Biochemist: Three consecutive arginines on one strand, a dense patch of positive charge, mark this site on a CbrC family protein from Acidobacteriota. The binder is an antibody Fv, numbered sequentially along each chain, with H: for heavy and L: for light.
Target: MDSADSIAPLPVFRYHPDPIGTGSIAPSDKECRCCGRSRGYIYTLAPYAEEDIEEESICPWCIADGSAHRKFGAEFIDSEGIPDEVPEHVVEELVERTPGYAAWQAEEWRACCNDAAAFLGESRDAGPGRTTYVFECLHCRRRLLHVDFP
Starting design: VH: QVQLVQSGAEVKKPGASVKVSCKASGYTFSAFPIHWVRQAPGQGLEWMGTIDLFLDTTNYAQKFQGRVSMTRDTSTSTVYMELSSLRYEDTAVYYCARELLLEDGGTLTLLGDGLGYWGQGTLVTVSS VL: QSVLTQPASVSGSPGQSITISCTGTSSGVLGDNPVSWYQQHPGKAPKLMIYEVSKRPSGVSSRFSGSKSGNTASLTISGLQAEDEADYYCFSRLGKDTYVFGGGTKLTVL

Predicted structure:
């Protein structure tokens, strides 16, 4: 296992630009089940796959380069929650190479301008009971909100 | 109902600073950016900047870089715009504004360029 | 100095239609960006009349319409009425996270 001296930059995810801030990626010394390496970060959720792949077992590098999808058929975002107007190649990037996020109900991705919107995270104004998920259009910069109840 | 209520008029000397408040009510404060817009007497509207309360970031018009600061107090649902090194040409009415929220088929959409809600304005006069 | 150019004034008679233009000062300034329009009566805050080029908020008269072609957006007011006498501003994105108003147009109803 490499030490802190082997710090690689985190991948850039077009549709999930701050996965550390959202909690979908976290610091960890766990080995990635896909590549066997420990590079300092882990995906905090379980992907969709035929194999049982547990939480905190796939690194963000193997999400970004598609190797986790190639090796396990792993899908990180549910295609059923992606609007029909999103182009097929974008659906592919979301499903195969983008960290998902946790939601109380079904994961729902937002779309705008014939593209998927970027997931920015959740907002809590104060107090319990309501979560607002915040997306932004990459083209018109419109903010798209989804309110979810536990 | 969405309301933006601003602090009262101020008179300042050149070189001073002014801090205008904008108290929001009737909506989820932290989910919405707030824009600041000013209007000098007899002149047009001038966009000054935005504070993004969700991302906790600010973006300022180039003209105001280095003189403007936008902050918030979430506990009181209030944003502030501070303009320093005041000049006579900074005499203006200062507005806060919030983006329009659309509800369509269960989807809520903020319009970044659609400023649907405005404060009443705060006159700042710079004079000796 | 605004990169969105509007005529300084326009006038019309009651019942007529008038159009106010908003043109980017360089190719691509408006581009694919949404445009909104604001009405402002003296001493009052601006009121949003049109968003996303052509859409009206709830409560805005269907006499107000918007369009965009190339680098020019247009606000059209049909059936002109005395209360339409006001200043009108276009508003759009300047950069990724910055915005700009047009210089404004005074509408006079004669």
């Amino acid at each position: 296992m490499d030490s802190a001296d082997s710090i690689a930059p985190l991948p850039v995810f077009r549709y999930h630009p701050d996965p550390i801030g959202t909690g979908s990626i976290a610091p960890s010394d766990k080995e990635c089940r896909c590549c066997g390496r420990s590079r300092g970060y882990i995906y905090t959720l379980a992907p969709y796959a035929e194999e049982d792949i547990e939480e905190e077992s796939i690194c963000p590098w193997c999400i970004a380069d598609g190797s986790a999808h190639r090796k396990f058929g792993a899908e990180f975002i549910d295609s059923e929650g992606i609007p029909d107007e999103v182009p097929e190649h974008v659906v592919e990037e979301l499903v195969e190479r983008t960290p998902g996020y946790a939601a109380w109900q079904a994961e729902e991705w937002r779309a705008c301008c014939n593209d998927a919107a970027a997931f920015l995270g959740e907002s809590r104004d104060a107090g319990p009971g309501r979560t607002t998920y915040v997306f932004e259009c990459l083209h018109c910069r419109r903010r798209l909100l989804h309110v979810d109840f536990p | 109902q969405v309301q933006l209520v601003q602090s009262g008029a101020e008179v300042k000397k050149p070189g001073a600073s002014v801090k205008v408040s904008c108290k929001a009510s009737g909506y989820t404060f932290s989910a919405f950016p707030i824009h600041w817009v000013r209007q000098a007497p007899g002149q047009g509207l001038e966009w000054m900047g935005t504070i993004d309360l969700f991302l906790d970031t600010t973006n300022y018009a180039q003209k105001f870089q280095g003189r403007v600061s936008m902050t918030r107090d979430t506990s009181t649902s209030t944003v502030y715009m501070e303009l320093s090194s005041l000049r006579y040409e900074d005499t203006a009415v200062y507005y806060c504004a919030r983006e329009l929220l659309l509800e369509d088929g269960g989807t809520l959409t903020l319009l970044g360029d659609g400023l649907g809600y405005w404060g009443q304005g705060t006159l700042v006069t710079v004079s000796s | 100095q605004s990169v969105l150019t509007q005529p300084a004034s326009v006038s019309g008679s009651p019942g007529q239609s008038i159009t106010i233009s908003c043109t980017g000062t360089s190719s691509g300034v408006l581009g694919d960006n949404p445009v909104s329009w604001y009405q402002q009566h003296p001493g009052k805050a601006p009121k949003l009349m049109i968003y996303e080029v052509s859409k009206r908020p709830s409560g805005v008269s269907s006499r107000f319409s918007g369009s965009k072609s190339g680098n020019t957006a247009s606000l059209t007011i049909s059936g002109l009425q005395a209360e339409d006498e006001a200043d009108y501003y276009c508003f759009s994105r300047l950069g990724k996270d910055t915005y700009v108003f047009g210089g404004g147009t005074k509408l006079t109803v004669l």
What meets those arginines at the outset?

Structural biologist: They are R141, R142 and R143. H:D52 forms a salt bridge with R143, and L:E52 forms one with R142. H:F54 packs on a less charged patch that includes L120 and V134, while the CDR-H3 loop runs along R142 to L145. All of this, structures and rankings alike, is computed; no assay stands behind it.

Biochemist: Take CDR-H3 first. H:L110 pairs backbone to backbone with R143 and packs on its side chain. What does H:L110I do?

Structural biologist: Predicted affinity holds level, so the incumbent stays. I110 keeps the backbone pairing and the packing on R143, and also reaches L145. Leucine and isoleucine are equal in size and greasiness, which probably explains the tie.

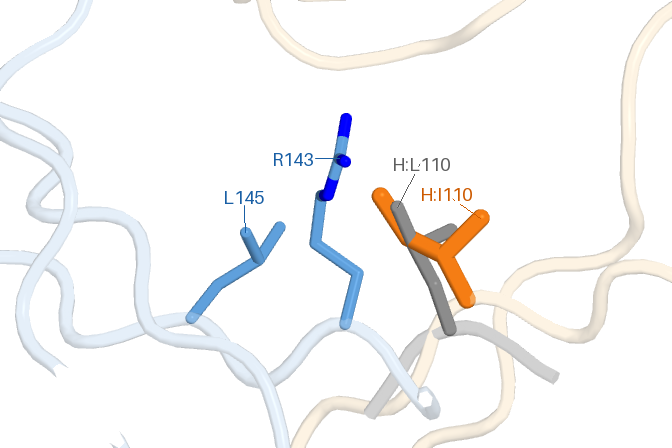
Close-up of H:L110I, with the old side chain in gray, the new one in orange, and target residues R143 and L145 in blue. These views use one predicted model apiece and draw its polar contacts as dashes; the description keeps to bonds found in a majority of the models.

Biochemist: Next, H:F54Y + H:L111P. F54, in CDR-H2, packs on L120, G121, E122, S123 and V134; L111, in CDR-H3, packs on R142.

Structural biologist: This design is a poorer predicted binder, and the incumbent stays. The model doesn't place the changed residues reliably, so their new contacts can't be read. Tyrosine adds a polar hydroxyl and proline restricts the loop's backbone; either could be to blame, and the pair doesn't separate them.

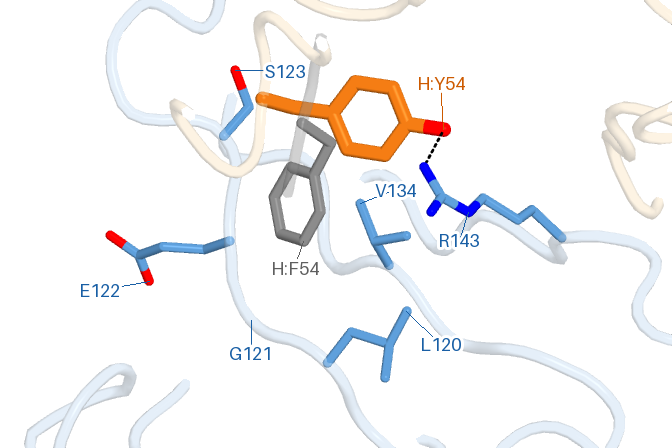
Close-up of H:F54Y, with target residues L120, G121, E122, S123, V134 and R143.

Biochemist: Now H:S30T + H:F54Y + H:T107I + L:E52Q. In the incumbent, S30 hydrogen-bonds to D125, T107 only grazes R110 and L145, and L:E52 holds its salt bridge with R142.

Structural biologist: The combination is predicted to diminish binding, so it isn't carried forward. Again the new pose is too uncertain to interpret. One plausible cost is L:E52Q, since glutamine is neutral and can't form a salt bridge with R142, but four changes came together and none can be singled out.

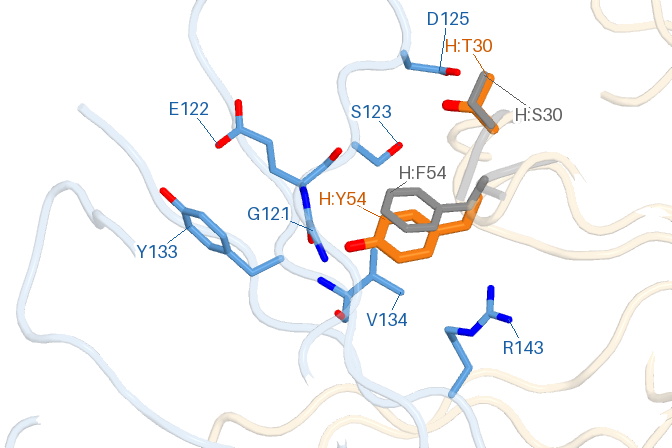
Close-up of H:F54Y and H:S30T, laid onto the earlier design's pose, with target residues G121, E122, S123, D125, Y133, V134 and R143.

Biochemist: What about H:F54N alone? That puts a small polar amide where the phenylalanine ring packs.

Structural biologist: Predicted affinity falls, and the incumbent stays. With only one change, the loss belongs to position 54. The asparagine's own contacts aren't resolved, but it is smaller and more polar than phenylalanine, so it likely gives up packing against L120 and V134.

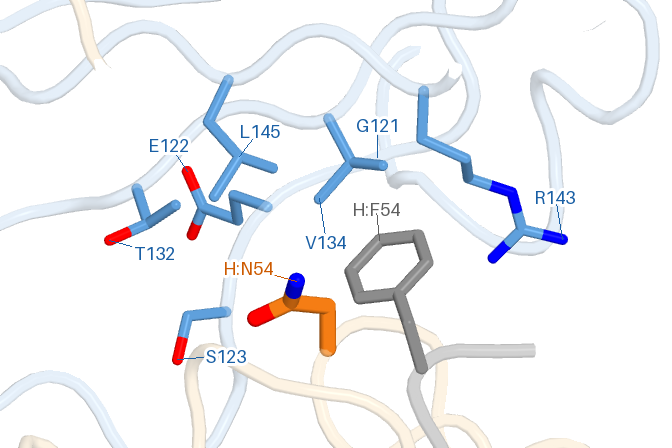
Close-up of H:F54N, with target residues G121, E122, S123, T132, V134, R143 and L145.

Biochemist: The same asparagine can be tried in company: H:A31D + H:F54N + H:T109R + L:K96D. A31, in CDR-H1, lies loosely near S123 and R143; T109 packs on R142 and L144; L:K96 packs on R141 despite their matching charges.

Structural biologist: This one ranks level with the incumbent, which is kept. F54N alone scored worse, so something in its company may be compensating. The two new aspartates would suit an arginine-rich surface, but no reliable pose shows them doing so.

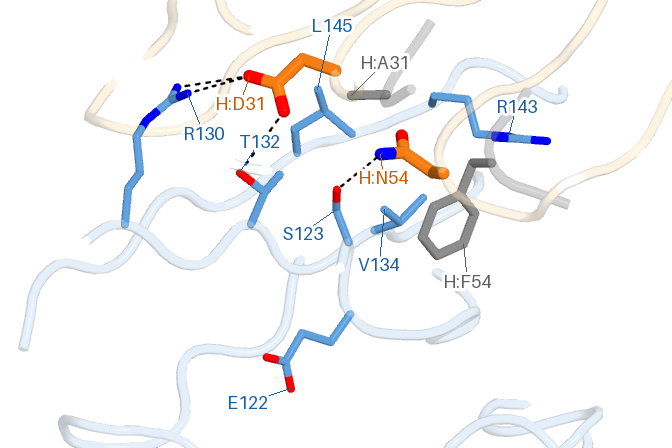
Close-up of H:F54N and H:A31D, with target residues E122, S123, R130, T132, V134, R143 and L145.

Biochemist: Then H:A31R + H:D52S + H:L110M + L:E52D. This touches both of the acids that bridge to R142 and R143.

Structural biologist: It is a poorer predicted binder and is set aside. The new contacts aren't confidently modelled. Charge offers a reasonable inference: D52S removes an acid that pairs with R143, and A31R adds a positive charge nearby. L:E52D at least keeps its charge, and the share of each change is unknown.

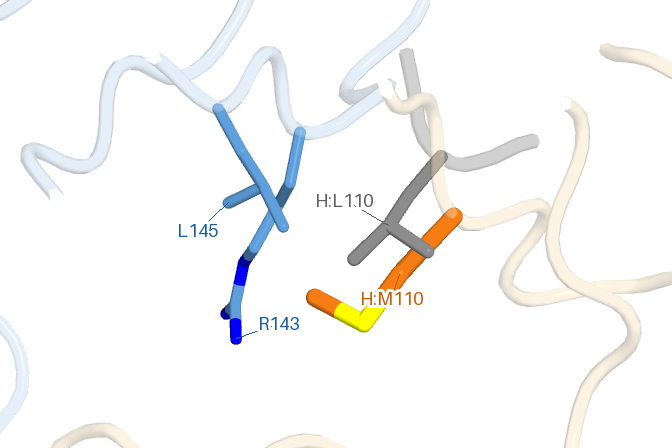
Close-up of H:L110M, with target residues R143 and L145.

Biochemist: Consider H:A31G + L:K96R. One trims a CDR-H1 side chain to nothing; the other swaps one positive charge for another in CDR-L3.

Structural biologist: Predicted affinity is essentially unchanged, so the incumbent remains. G31 makes no steady contact, R96 touches R141 only lightly, and H:T28 loses its packing on D125. Alanine had little contact to lose, which fits the flat result.

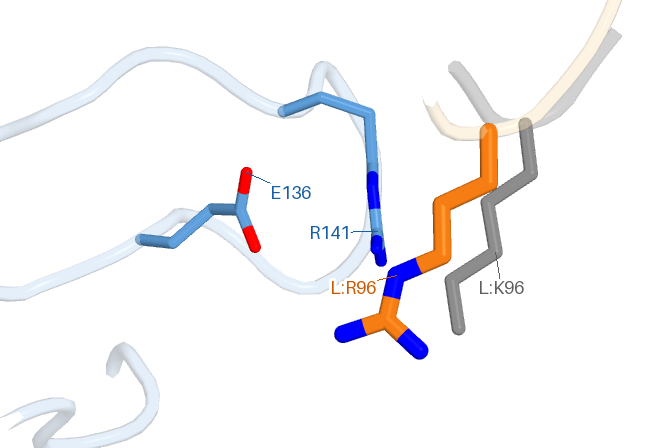
Close-up of L:K96R, with target residues E136 and R141.

Biochemist: Back to CDR-H3 with H:T109I + H:L110I. T109 packs on R142 and L144.

Structural biologist: The pair is predicted to boost binding and becomes the incumbent. I109 packs on the same two residues, I110 keeps its pairing with R143 and reaches L145, and neighboring H:T107 now packs on L144. Since L110I alone made no difference, T109I is the likelier contributor, perhaps because isoleucine offers more nonpolar surface to L144. T109I wasn't tried by itself.

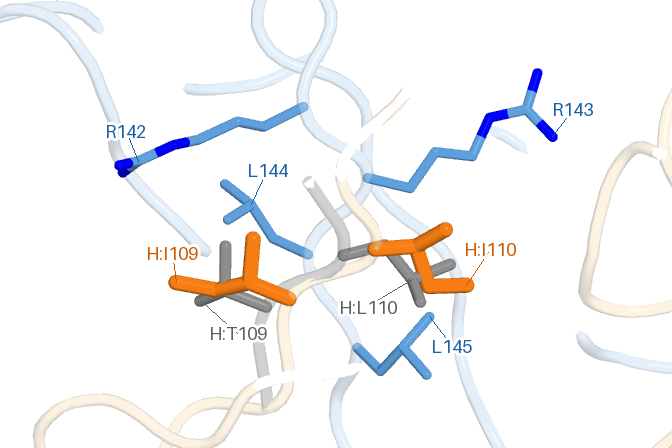
Close-up of H:T109I and H:L110I, with target residues R142, R143, L144 and L145.

Biochemist: On that design, H:A31L. The alanine has no steady contact with the target here.

Structural biologist: It is a far better predicted binder, and it takes over as the incumbent. L31 packs on T132, and H:T28 gains packing on A126. This was a single change, so the gain belongs to it. The likely reason is size: leucine reaches a surface that alanine is too short to cover.

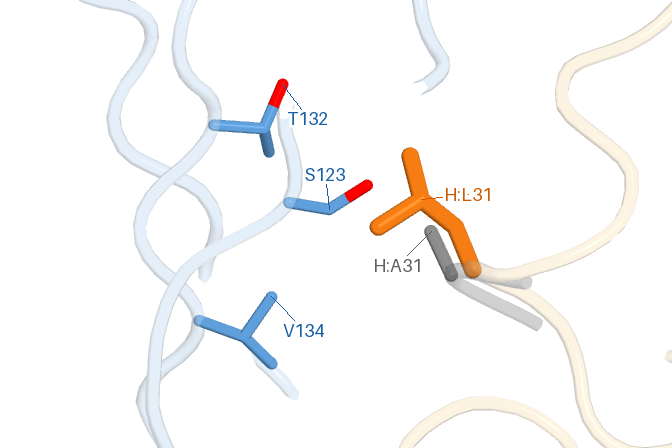
Close-up of H:A31L, with target residues S123, T132 and V134.

Biochemist: How about H:S30V + H:P33V + H:F54Y? S30 hydrogen-bonds to D125 and packs on it, while P33 sits loosely by R143.

Structural biologist: Predicted affinity falls, and the incumbent stays. Y54 is well resolved this time: it keeps the packing on L120, G121, E122 and V134 and adds hydrogen bonds to the backbone of G121 and E122. Elsewhere, V30 can't replace the serine's side-chain hydrogen bond, and L31 loses its packing on T132. Those losses may outweigh the tyrosine's gains, though the changes can't be separated.

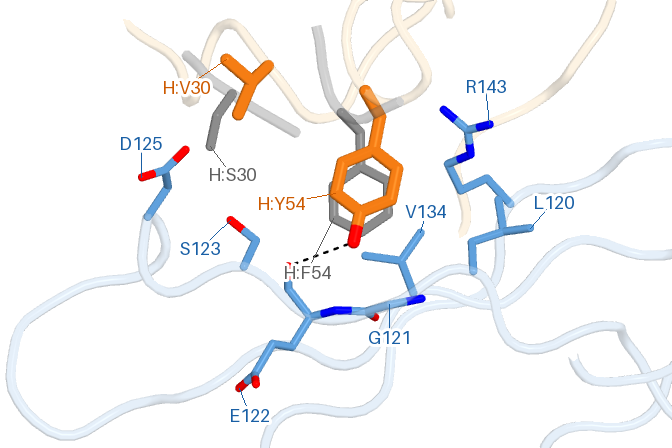
Close-up of H:F54Y and H:S30V, with target residues L120, G121, E122, S123, D125, V134 and R143.

Biochemist: Next, H:T28I + H:D52E + L:K55D + L:D97S. L:K55 sits near R142 with the same charge, and L:D97 now forms a salt bridge with R141.

Structural biologist: This is a far poorer predicted binder, and it is dropped. H:E52 still bridges to R143, so that contact survives. L:S97 makes no steady contact, L:D55 finds no partner, and H:T28I loses A126. The clearest loss is the salt bridge between L:D97 and R141, as serine carries no charge, but the blame remains shared among four changes.

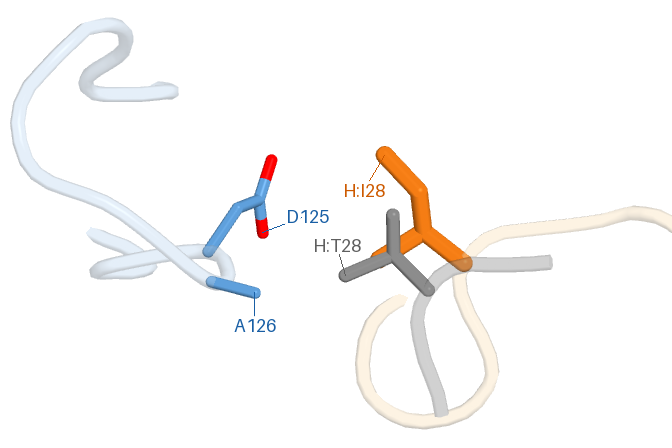
Close-up of H:T28I, with target residues D125 and A126.

Biochemist: Now H:S30T + H:T107I + L:K96R, all seen before in other company. T107 currently packs on L144.

Structural biologist: Together they are predicted to boost binding, and this design becomes the incumbent. T30 hydrogen-bonds to S123 instead of D125, I107 packs on R110 as well as L144, and L:R96 adds a backbone hydrogen bond to R141 despite the like charges. H:L31 also packs on S123. Isoleucine's larger nonpolar side chain may help at 107, but no one change can claim the gain.

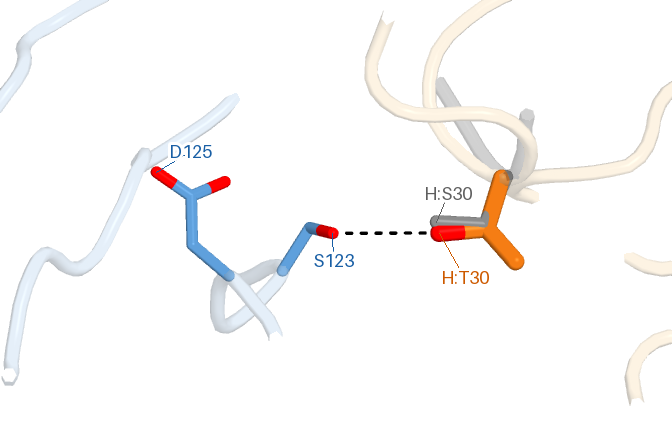
Close-up of H:S30T, with target residues S123 and D125.

Biochemist: L:K55S by itself, then. It takes a positive charge away from R142.

Structural biologist: No real change is predicted, and the incumbent stays. S55 makes no steady contact. Relieving the like charge might have been expected to help; the contacts don't show why it doesn't.

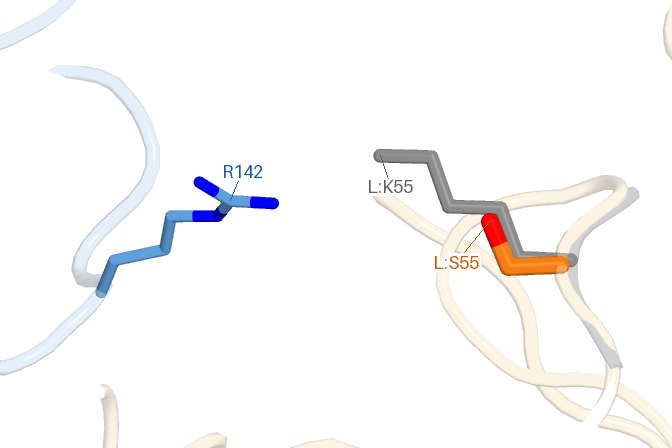
Close-up of L:K55S, with target residue R142.

Biochemist: And H:P33D + H:F54L + H:L102I + H:G114A? Positions 102 and 114, in CDR-H3, have no steady contact with the target.

Structural biologist: This design is a better predicted binder and replaces the incumbent. D33 forms a salt bridge with R143, a contact proline couldn't make. L54 packs on L120 and V134 but gives up G121, E122 and S123. I102 only brushes R142, and A114 stays clear of the target. The new acid beside R143 is the most plausible source of the gain, though it wasn't tested alone.

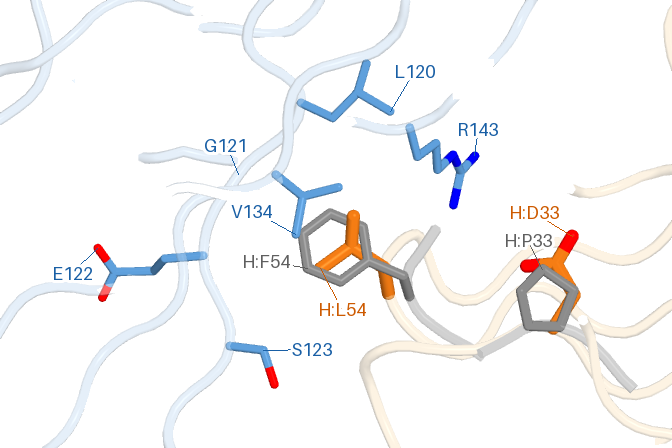
Close-up of H:F54L and H:P33D, with target residues L120, G121, E122, S123, V134 and R143.

Biochemist: Which design stands best overall?

Structural biologist: That last one, predicted to bind far better than the start.
Final design: VH: QVQLVQSGAEVKKPGASVKVSCKASGYTFTLFDIHWVRQAPGQGLEWMGTIDLLLDTTNYAQKFQGRVSMTRDTSTSTVYMELSSLRYEDTAVYYCARELLIEDGGILIILGDALGYWGQGTLVTVSS VL: QSVLTQPASVSGSPGQSITISCTGTSSGVLGDNPVSWYQQHPGKAPKLMIYEVSKRPSGVSSRFSGSKSGNTASLTISGLQAEDEADYYCFSRLGRDTYVFGGGTKLTVL

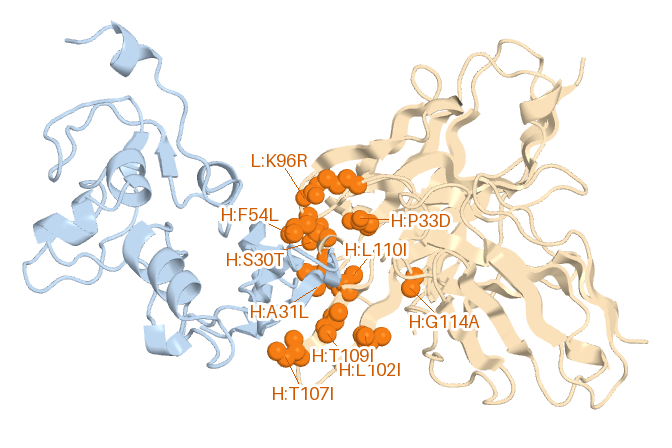
The whole final complex, with the target in pale blue, the binder in pale orange, and side chains that differ from the start as orange spheres.

Biochemist: So what does this target want from a binder?

Structural biologist: The predictions favor acids facing the arginines. In the final model, H:D33 and H:D52 pair with R143, H:D104 and L:E52 with R142, and L:D97 with R141. Designs that neutralized H:D52, L:E52 or L:D97 all ranked worse, though always with other changes present.

Biochemist: And away from the charges?

Structural biologist: Nonpolar side chains. Leucine at H:31 has the firmest support, as a large gain from a single change. H:54 favors a greasy residue against L120 and V134: asparagine alone ranked worse, tyrosine appeared only in losing combinations, and leucine was accepted within a winning one. Isoleucine at H:107 and H:109 appears in improved designs, while H:110 takes leucine or isoleucine equally well.

Biochemist: What should a designer avoid?

Structural biologist: Stripping acids from the arginine strand, or putting polar groups at H:54. Valine at H:30 is doubtful too, since it gives up a hydrogen bond that serine or threonine can make. Positive charge isn't always penalized: L:R96 sits in the best design, and removing L:K55 gains nothing.